Shaping a minibinder for a bacterial thioredoxin domain-containing protein

The binder covers a patch of loops and helices on its target, a bacterial thioredoxin domain-containing protein. Aromatic side chains are plentiful there, interspersed with acidic and basic ones. The binder itself is a chain of 65 residues forming three helices.

Target sequence: MSAEIGSPAPEFTLRAIDGESVSLEALRGRKTLVVFIPFPFTDTCEGELCAIRDRLSELDRLDANVVVITTDTVFSNREWSTKNGFGFPVLSDFWPHGAVTAAFGTFDEKVGVANRSTYVLDAGGVVREIVATESRKIPREFDAYVAALAAIG

Starting binder sequence: DKEIFQRYAVESEPILRRIQAKSSRREIRRLYREASRLAIRYRAIYLRAQGRDEYAEELEREFLQ

Co-folded model of the target and the binder:
């Protein structure tokens, strides 16, 4: 039904902050972190993405892409990303609202936003790990990404 | 309900233009709060339009501290 460990991740094609589309197909060939966040411009989300920004070389050494998906507009994503210098794609799942987020199974329909779930994909686009926290108030830890990516090989 | 999200996009534009402009670090953080509050407010409006007032209150409590 949704993205589960051992299953292919749902296909997507979403707009990045430069207006260009990013697809799952284009990410194949490397491991990928698909990082969902509830809202741009908020402290917890910003802390998580700044950690990724500051340690991006560790992900590259593990042969991994990172893409972030929000349910906000390309424009909100752009202003947030440029002011923070994130340096990785921040993709808009704004319209149809949350459609890709829901296809992954991490759209909380009760509150209309994504949960804090990161889907760790192998080079073939298969979900190998889901890094999540028990509450949207609890940030995901960067070291969990490193561990999950290393376990893939 | 598409209309609610379209209004959000329109109303967010001036805040985003101010963020884009050269602003002090203090002003940028203030604009961040404005932008996030607007995003949360419109999702709460959407939830209330669906009759989910308790969920709208939960969203506001979680993100509008």
């Amino acid at each position: 039904m949704s993205a589960e460990i051992g299953s292919p991740a749902p296909e997507f094609t979403l707009r990045a902050i430069d207006g260009e589309s990013v697809s799952l197909e284009a990410l194949r060939g490397r491991k990928t972190l698909v990082v969902f966040i509830p809202f741009p411009f908020t402290d917890t989300c910003e802390g998580e993405l700044c950690a990724i920004r500051d340690r991006l070389s560790e992900l590259d050494r593990l042969d991994a892409n990172v893409v972030v998906i929000t349910t906000d507009t390309v424009f909100s994503n752009r202003e947030w990303s440029t002011k923070n210098g994130f340096g990785f794609p921040v993709l808009s799942d704004f319209w149809p609202h949350g459609a890709v987020t829901a296809a992954f199974g991490t759209f909380d329909e009760k509150v209309g936003v994504a949960n804090r779930s990161t889907y760790v994909l192998d080079a073939g686009g298969v979900v190998r790990e889901i890094v999540a926290t028990e509450s949207r108030k609890i940030p995901r830890e960067f070291d969990a990404y490193v561990a999950a990516l290393a376990a893939i090989g | 309900d598409k209309e609610i999200f379209q209004r959000y996009a329109v109303e967010s534009e001036p805040i985003l233009r101010r963020i884009q402009a050269k602003s002090s670090r203090r002003e940028i953080r203030r604009l961040y709060r404005e932008a996030s509050r607007l995003a949360i407010r419109y999702r709460a409006i959407y939830l209330r339009a669906q009759g989910r007032d308790e969920y709208a209150e939960e969203l506001e409590r979680e993100f509008l501290q």

At the outset, binder helix 1 runs from target F94 and W95 past F75 to E79 and K83. Helix 2 covers target F39 and F41, and helix 3 lies beside target K110 and V111. All structures and binding outcomes here come from computation, and none has been measured. Each candidate is made from the current lead, the best design so far, and is compared with it.

Candidate 1. Should the binder carry R to N at position 43, its predicted affinity will fall sharply. In the starting design, this helix 2 arginine rests against target F39 and hydrogen bonds to target T71 and the backbone of G112. Asparagine is much shorter and uncharged, so it probably cannot reach the same partners. The candidate cannot be placed reliably on the target, and the starting design remains the current lead.

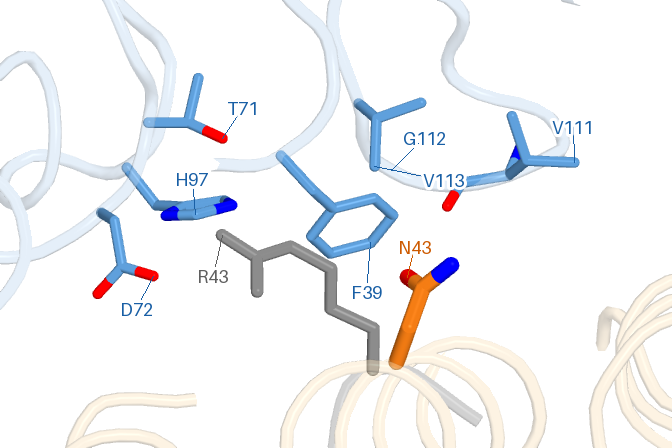
R to N at position 43, laid onto the earlier pose near target F39, T71 and G112, with the old side chain gray, the new one orange and target residues blue. These views use one predicted model apiece and draw its polar contacts as dashes; the discussion ignores those that don't recur across predictions.

Candidate 2. Following Q to R at position 20, predicted affinity increases greatly over the current lead. The glutamine, on helix 1, simply leans against target E79. Arginine keeps that contact, adds a salt bridge to E79 and makes a backbone hydrogen bond with target K83. It also comes near the positive target R78, but pairing with the acid appears to outweigh any repulsion. This swap is carried forward.

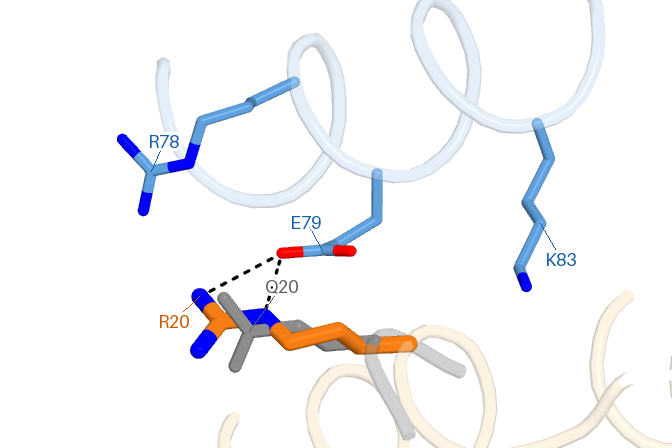
Q to R at position 20, with target R78, E79 and K83.

Candidate 3. Introduced into helix 1, A to L at position 9 gives a modelled affinity that is severely compromised. Alanine only grazes target T73, whereas leucine presses against T73 and F75. Binder Y8 also gains contact with T73, while binder K2 loses target W95. The extra bulk may disturb how the helix sits, so a new contact need not be a useful one. Alanine stays.

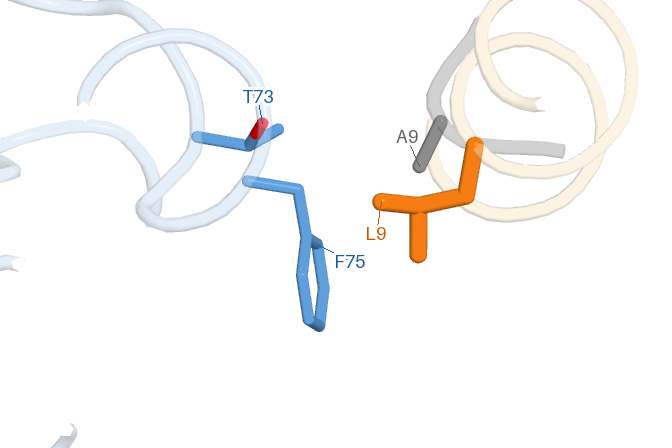
A to L at position 9, with target T73 and F75.

Candidate 4. Should the binder carry both F to M at position 5 and E to I at position 58, its affinity is expected to drop steeply. Binder F5, on helix 1, nestles among the rings of target F94, W95 and H97, while binder E58, on helix 3, has no lasting target contact. No dependable bound arrangement emerges for the candidate. Losing the aromatic ring is the likelier cause, though the two swaps cannot be separated, and neither is kept.

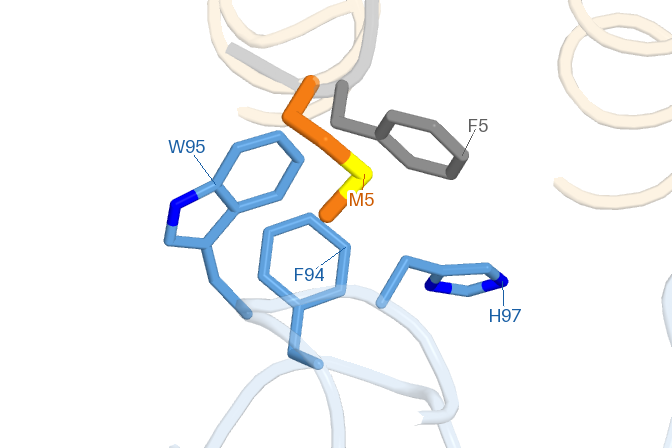
F to M at position 5, laid onto the earlier pose beside target F94, W95 and H97.

Candidate 5. Following I to F at position 28 and S to A at position 36, computed affinity decreases greatly against the current lead. Both sit on helix 2, where I28 lies against target K83 and S36 just brushes target P40, F41 and T42. The larger ring might crowd the interface, or the lost hydroxyl might matter, but the candidate's position on the target is too uncertain to tell. Both swaps are dropped.

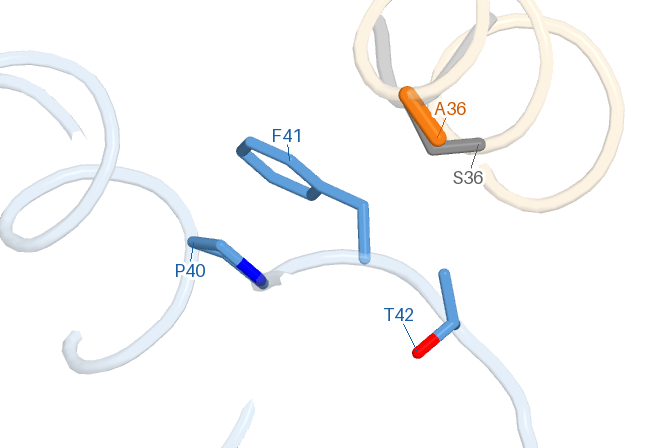
S to A at position 36, with target P40, F41 and T42.

Candidate 6. Placed at the start of helix 1, K to Y at position 2 gives a predicted affinity that is essentially conserved. Lysine and tyrosine both lie against target W95. The hydrocarbon stretch of lysine may already supply what this tryptophan can use, leaving little for a ring to add. The current lead stands.

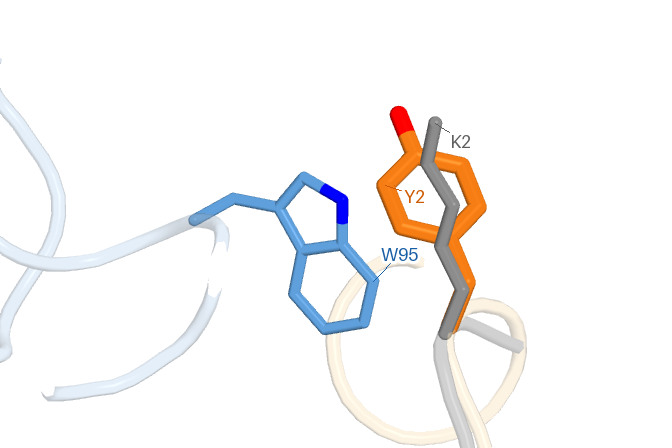
K to Y at position 2, with target W95.

Candidate 7. Should the binder carry K to S at position 22 together with E to D at position 58, its modelled affinity will rise. Position 22, in the loop after helix 1, makes a backbone hydrogen bond with target K83 before and after. Neither acid at position 58 holds a steady target contact here. The contacts do not explain the gain, and neither swap can be credited alone. Both pass into the current lead.

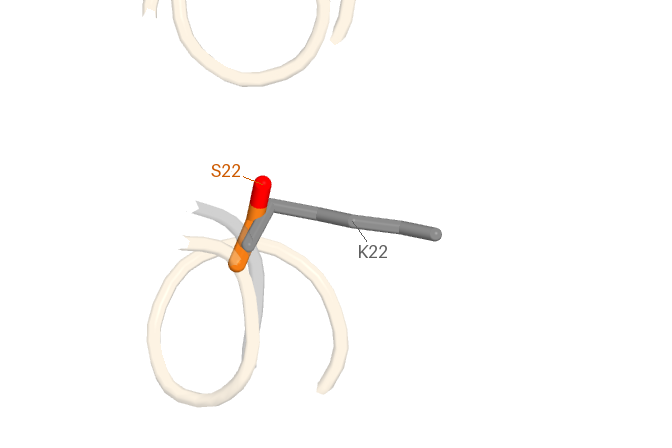
K to S at position 22, with no target residue near enough to draw.

Candidate 8. Following K to F at position 2, predicted affinity is maintained at about the level of the current lead. Phenylalanine touches target W95, just as lysine does. With or without tyrosine's hydroxyl, a ring seems to offer no advantage here, and lysine is retained.

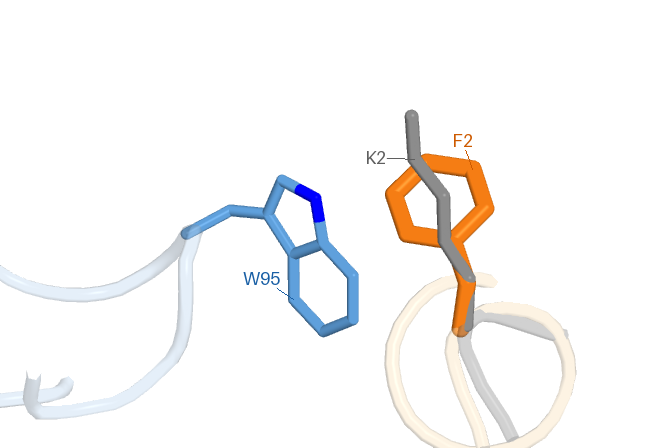
K to F at position 2, with target W95.

Candidate 9. Introduced together, Y to M at position 8 and L to K at position 59 leave computed affinity badly compromised. On helix 1, Y8 touches target F94 and hydrogen bonds to target D72. Methionine meets target T73 and F94 but has no hydroxyl for that bond. On helix 3, lysine gives up leucine's nonpolar contact with target V111. The whole binder shifts: its K2 and F5 leave target W95, F5 trades target F94 for F75, and its R25 pairs with target D43. Either swap could be responsible, and neither is kept.

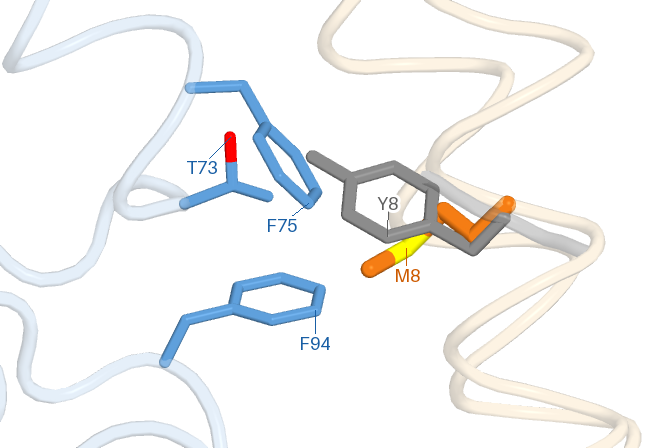
Y to M at position 8, with the old binder laid onto the new pose near target T73, F75 and F94.

Candidate 10. Should the binder carry Y to D at position 55, its affinity is predicted to rise. Both side chains reach from helix 3 to touch target K110, and an acid plausibly suits that lysine better, although no salt bridge between them appears. Meanwhile binder R43 leaves target T71, forms a salt bridge with target E109 and hydrogen bonds to the backbone of E109 and K110. This rearrangement may contribute, even though binder A39 loses contact with target F39. The swap joins the current lead.

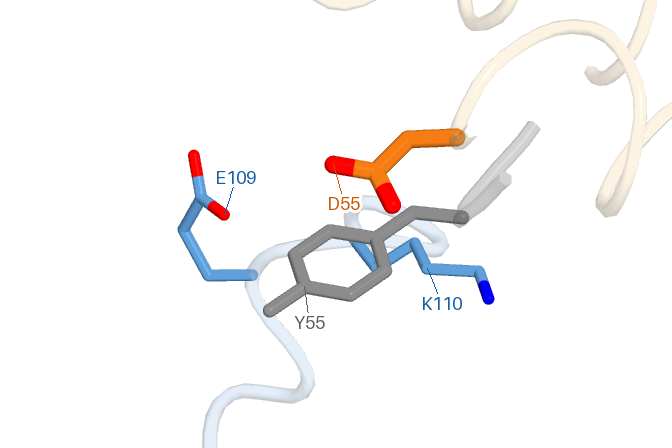
Y to D at position 55, with target E109 and K110.

Candidate 11. Following K to R at position 2, modelled affinity is roughly maintained. Arginine takes over lysine's contact with target W95. Both side chains are long and positive, which probably makes them interchangeable here. The current lead is unchanged.

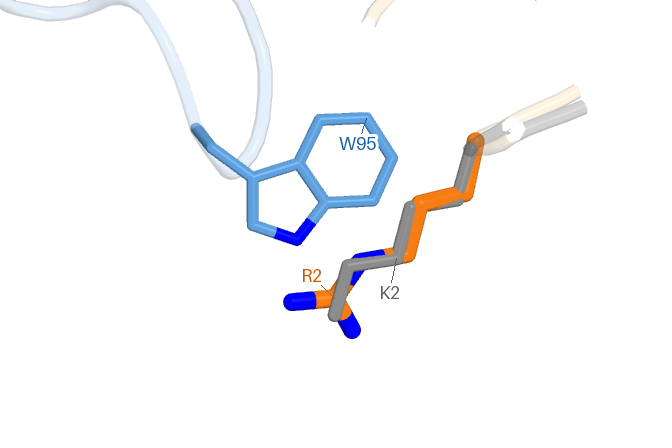
K to R at position 2, with target W95.

Candidate 12. Introduced again, now into a binder carrying D55, K to F at position 2 leaves expected affinity about the same. Contact with target W95 persists with either side chain. The change on helix 3 does not seem to alter what this end of helix 1 tolerates, and lysine stays.

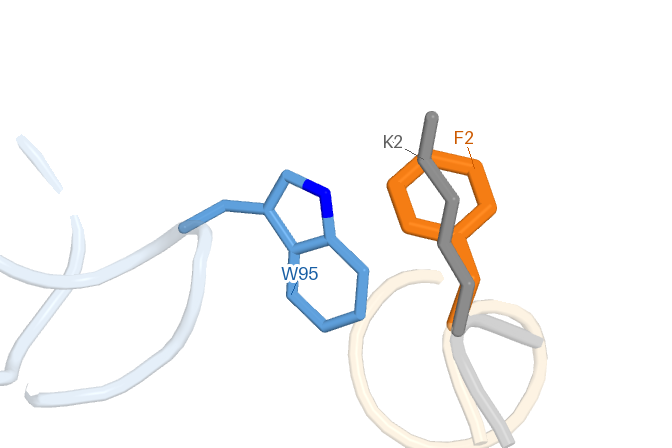
K to F at position 2, shown beside target W95.

Candidate 13. Should the binder carry R to W at position 20, its computed affinity will fall a long way. Tryptophan still touches target E79 and keeps the backbone hydrogen bond with target K83, but it cannot form the salt bridge. Neither relief from the like charge of target R78 nor new links from binder Y32 and D55 to target E46 and K110, respectively, make up the difference. Since neutral glutamine also fares far worse, charge seems to matter more than bulk here. Arginine is retained.

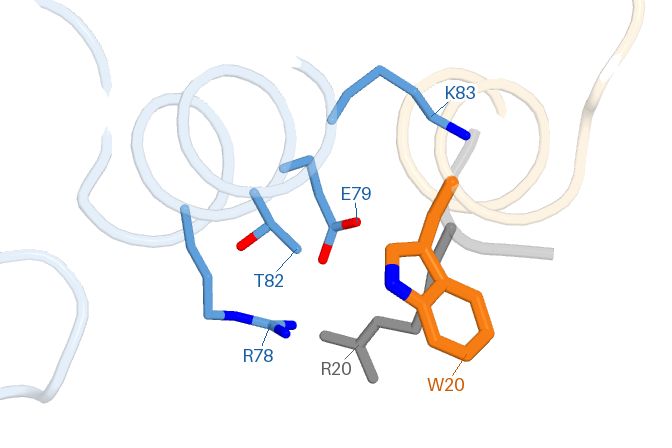
R to W at position 20, with target R78, E79, T82 and K83.

Candidate 14. Following L to S at position 59, predicted affinity decreases sharply from that of the current lead. Serine exchanges leucine's contact with target V111 for a hydrogen bond to the backbone of target K110. Farther off, binder Y8 loses target D72 and binder L16 loses target F41. Nonpolar contact with V111 may therefore help seat the whole binder, a reading that also fits the lysine in candidate 9. Leucine stays.

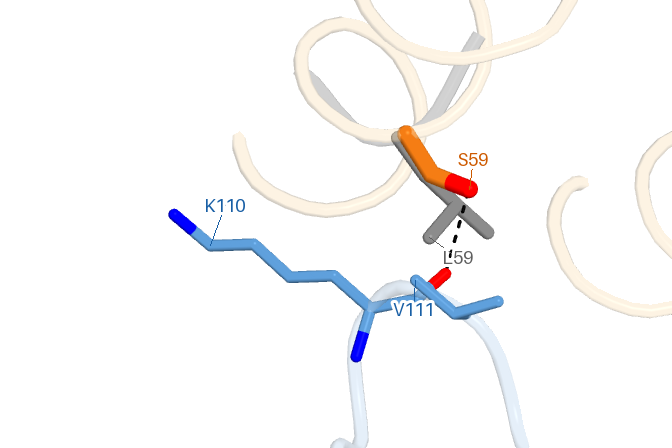
L to S at position 59, with the old binder laid onto the new pose beside target K110 and V111.

Candidate 15. Introduced into helix 2, I to R at position 45 gives a modelled affinity that is broadly conserved. Neither residue engages the target consistently, which probably explains why so large a change in chemistry matters so little. The swap is not carried forward.

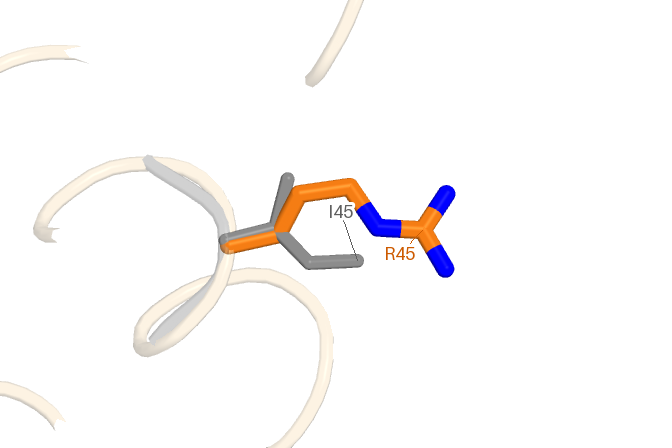
I to R at position 45, with no target residue close enough to show.

Candidate 16. Should the binder carry S to E at position 22, its predicted affinity will hold about steady. The loop keeps its backbone hydrogen bond with target K83. A bond made through the main chain can survive a change of side chain, and this one is present with lysine, serine and glutamate alike. The current lead keeps serine.

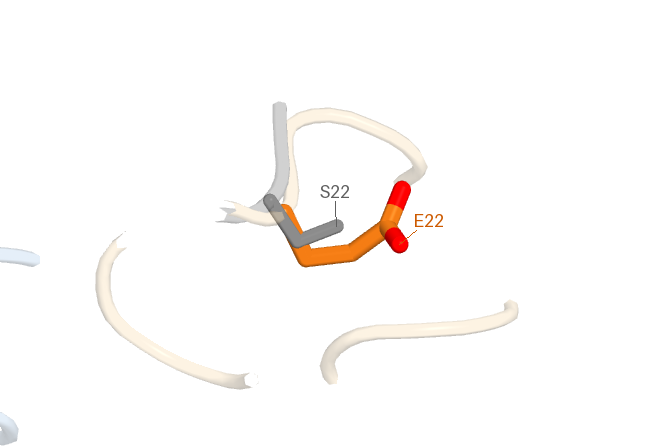
S to E at position 22, with no target residue within drawing range.

Candidate 17. Following L to Y at position 16, computed affinity decreases relative to the current lead. Leucine, on helix 1, fits among target F41, F75, S76 and E79. Tyrosine adds a hydrogen bond to S76 but loses F75. Binder Y8 also lets go of target D72, and binder I19 no longer rests against target K83, although contacts such as binder E13 with target F75 appear. The longer, more polar side chain seems to unsettle the helix, and the swap is dropped.

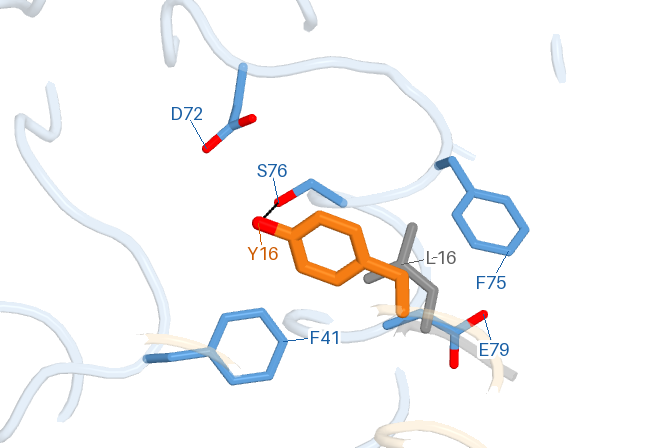
L to Y at position 16, with target F41, D72, F75, S76 and E79.

The best design overall is candidate 10, which carries Q to R at position 20, K to S at position 22, Y to D at position 55 and E to D at position 58. It is predicted to bind far better than the start, and its interface is modelled with confidence.

Final binder sequence: DKEIFQRYAVESEPILRRIRASSSRREIRRLYREASRLAIRYRAIYLRAQGRDEDAEDLEREFLQ

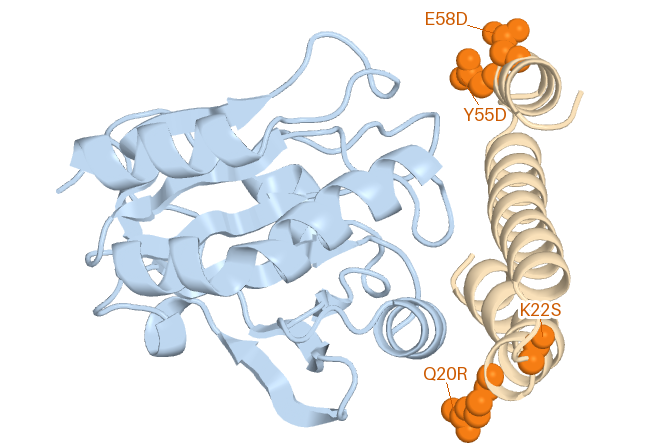
The whole final complex, with the target pale blue, the binder pale orange and side chains that differ from the start shown as orange spheres.

Against this target, the predictions favor nonpolar side chains of fitting size: binder L16 against target F41 and F75, binder L59 against target V111, and a small residue at binder position 9. They also support keeping binder F5 among target F94, W95 and H97, and binder Y8 bonded to target D72, though each is changed only alongside another swap. Binder I19, Y32 and A35 also cover target F41, and binder I40 and F63 cover target F39, but no candidate tests them.

Around these contacts, the predictions favor complementary charge. Binder positions 20 and 43 suit arginine, which pairs with target E79 and E109, respectively, in the final model. Acidic side chains suit the region near target K110, where binder D55 makes contact and binder D58 ends up in a salt bridge, although the contribution of D58 is never isolated. Binder positions 2 and 45 tolerate the swaps tried, and position 22 accepts glutamate in place of serine. What the predictions discourage is added bulk at binder positions 9 and 16, a neutral residue at 20, a short uncharged one at 43 and a polar one at 59.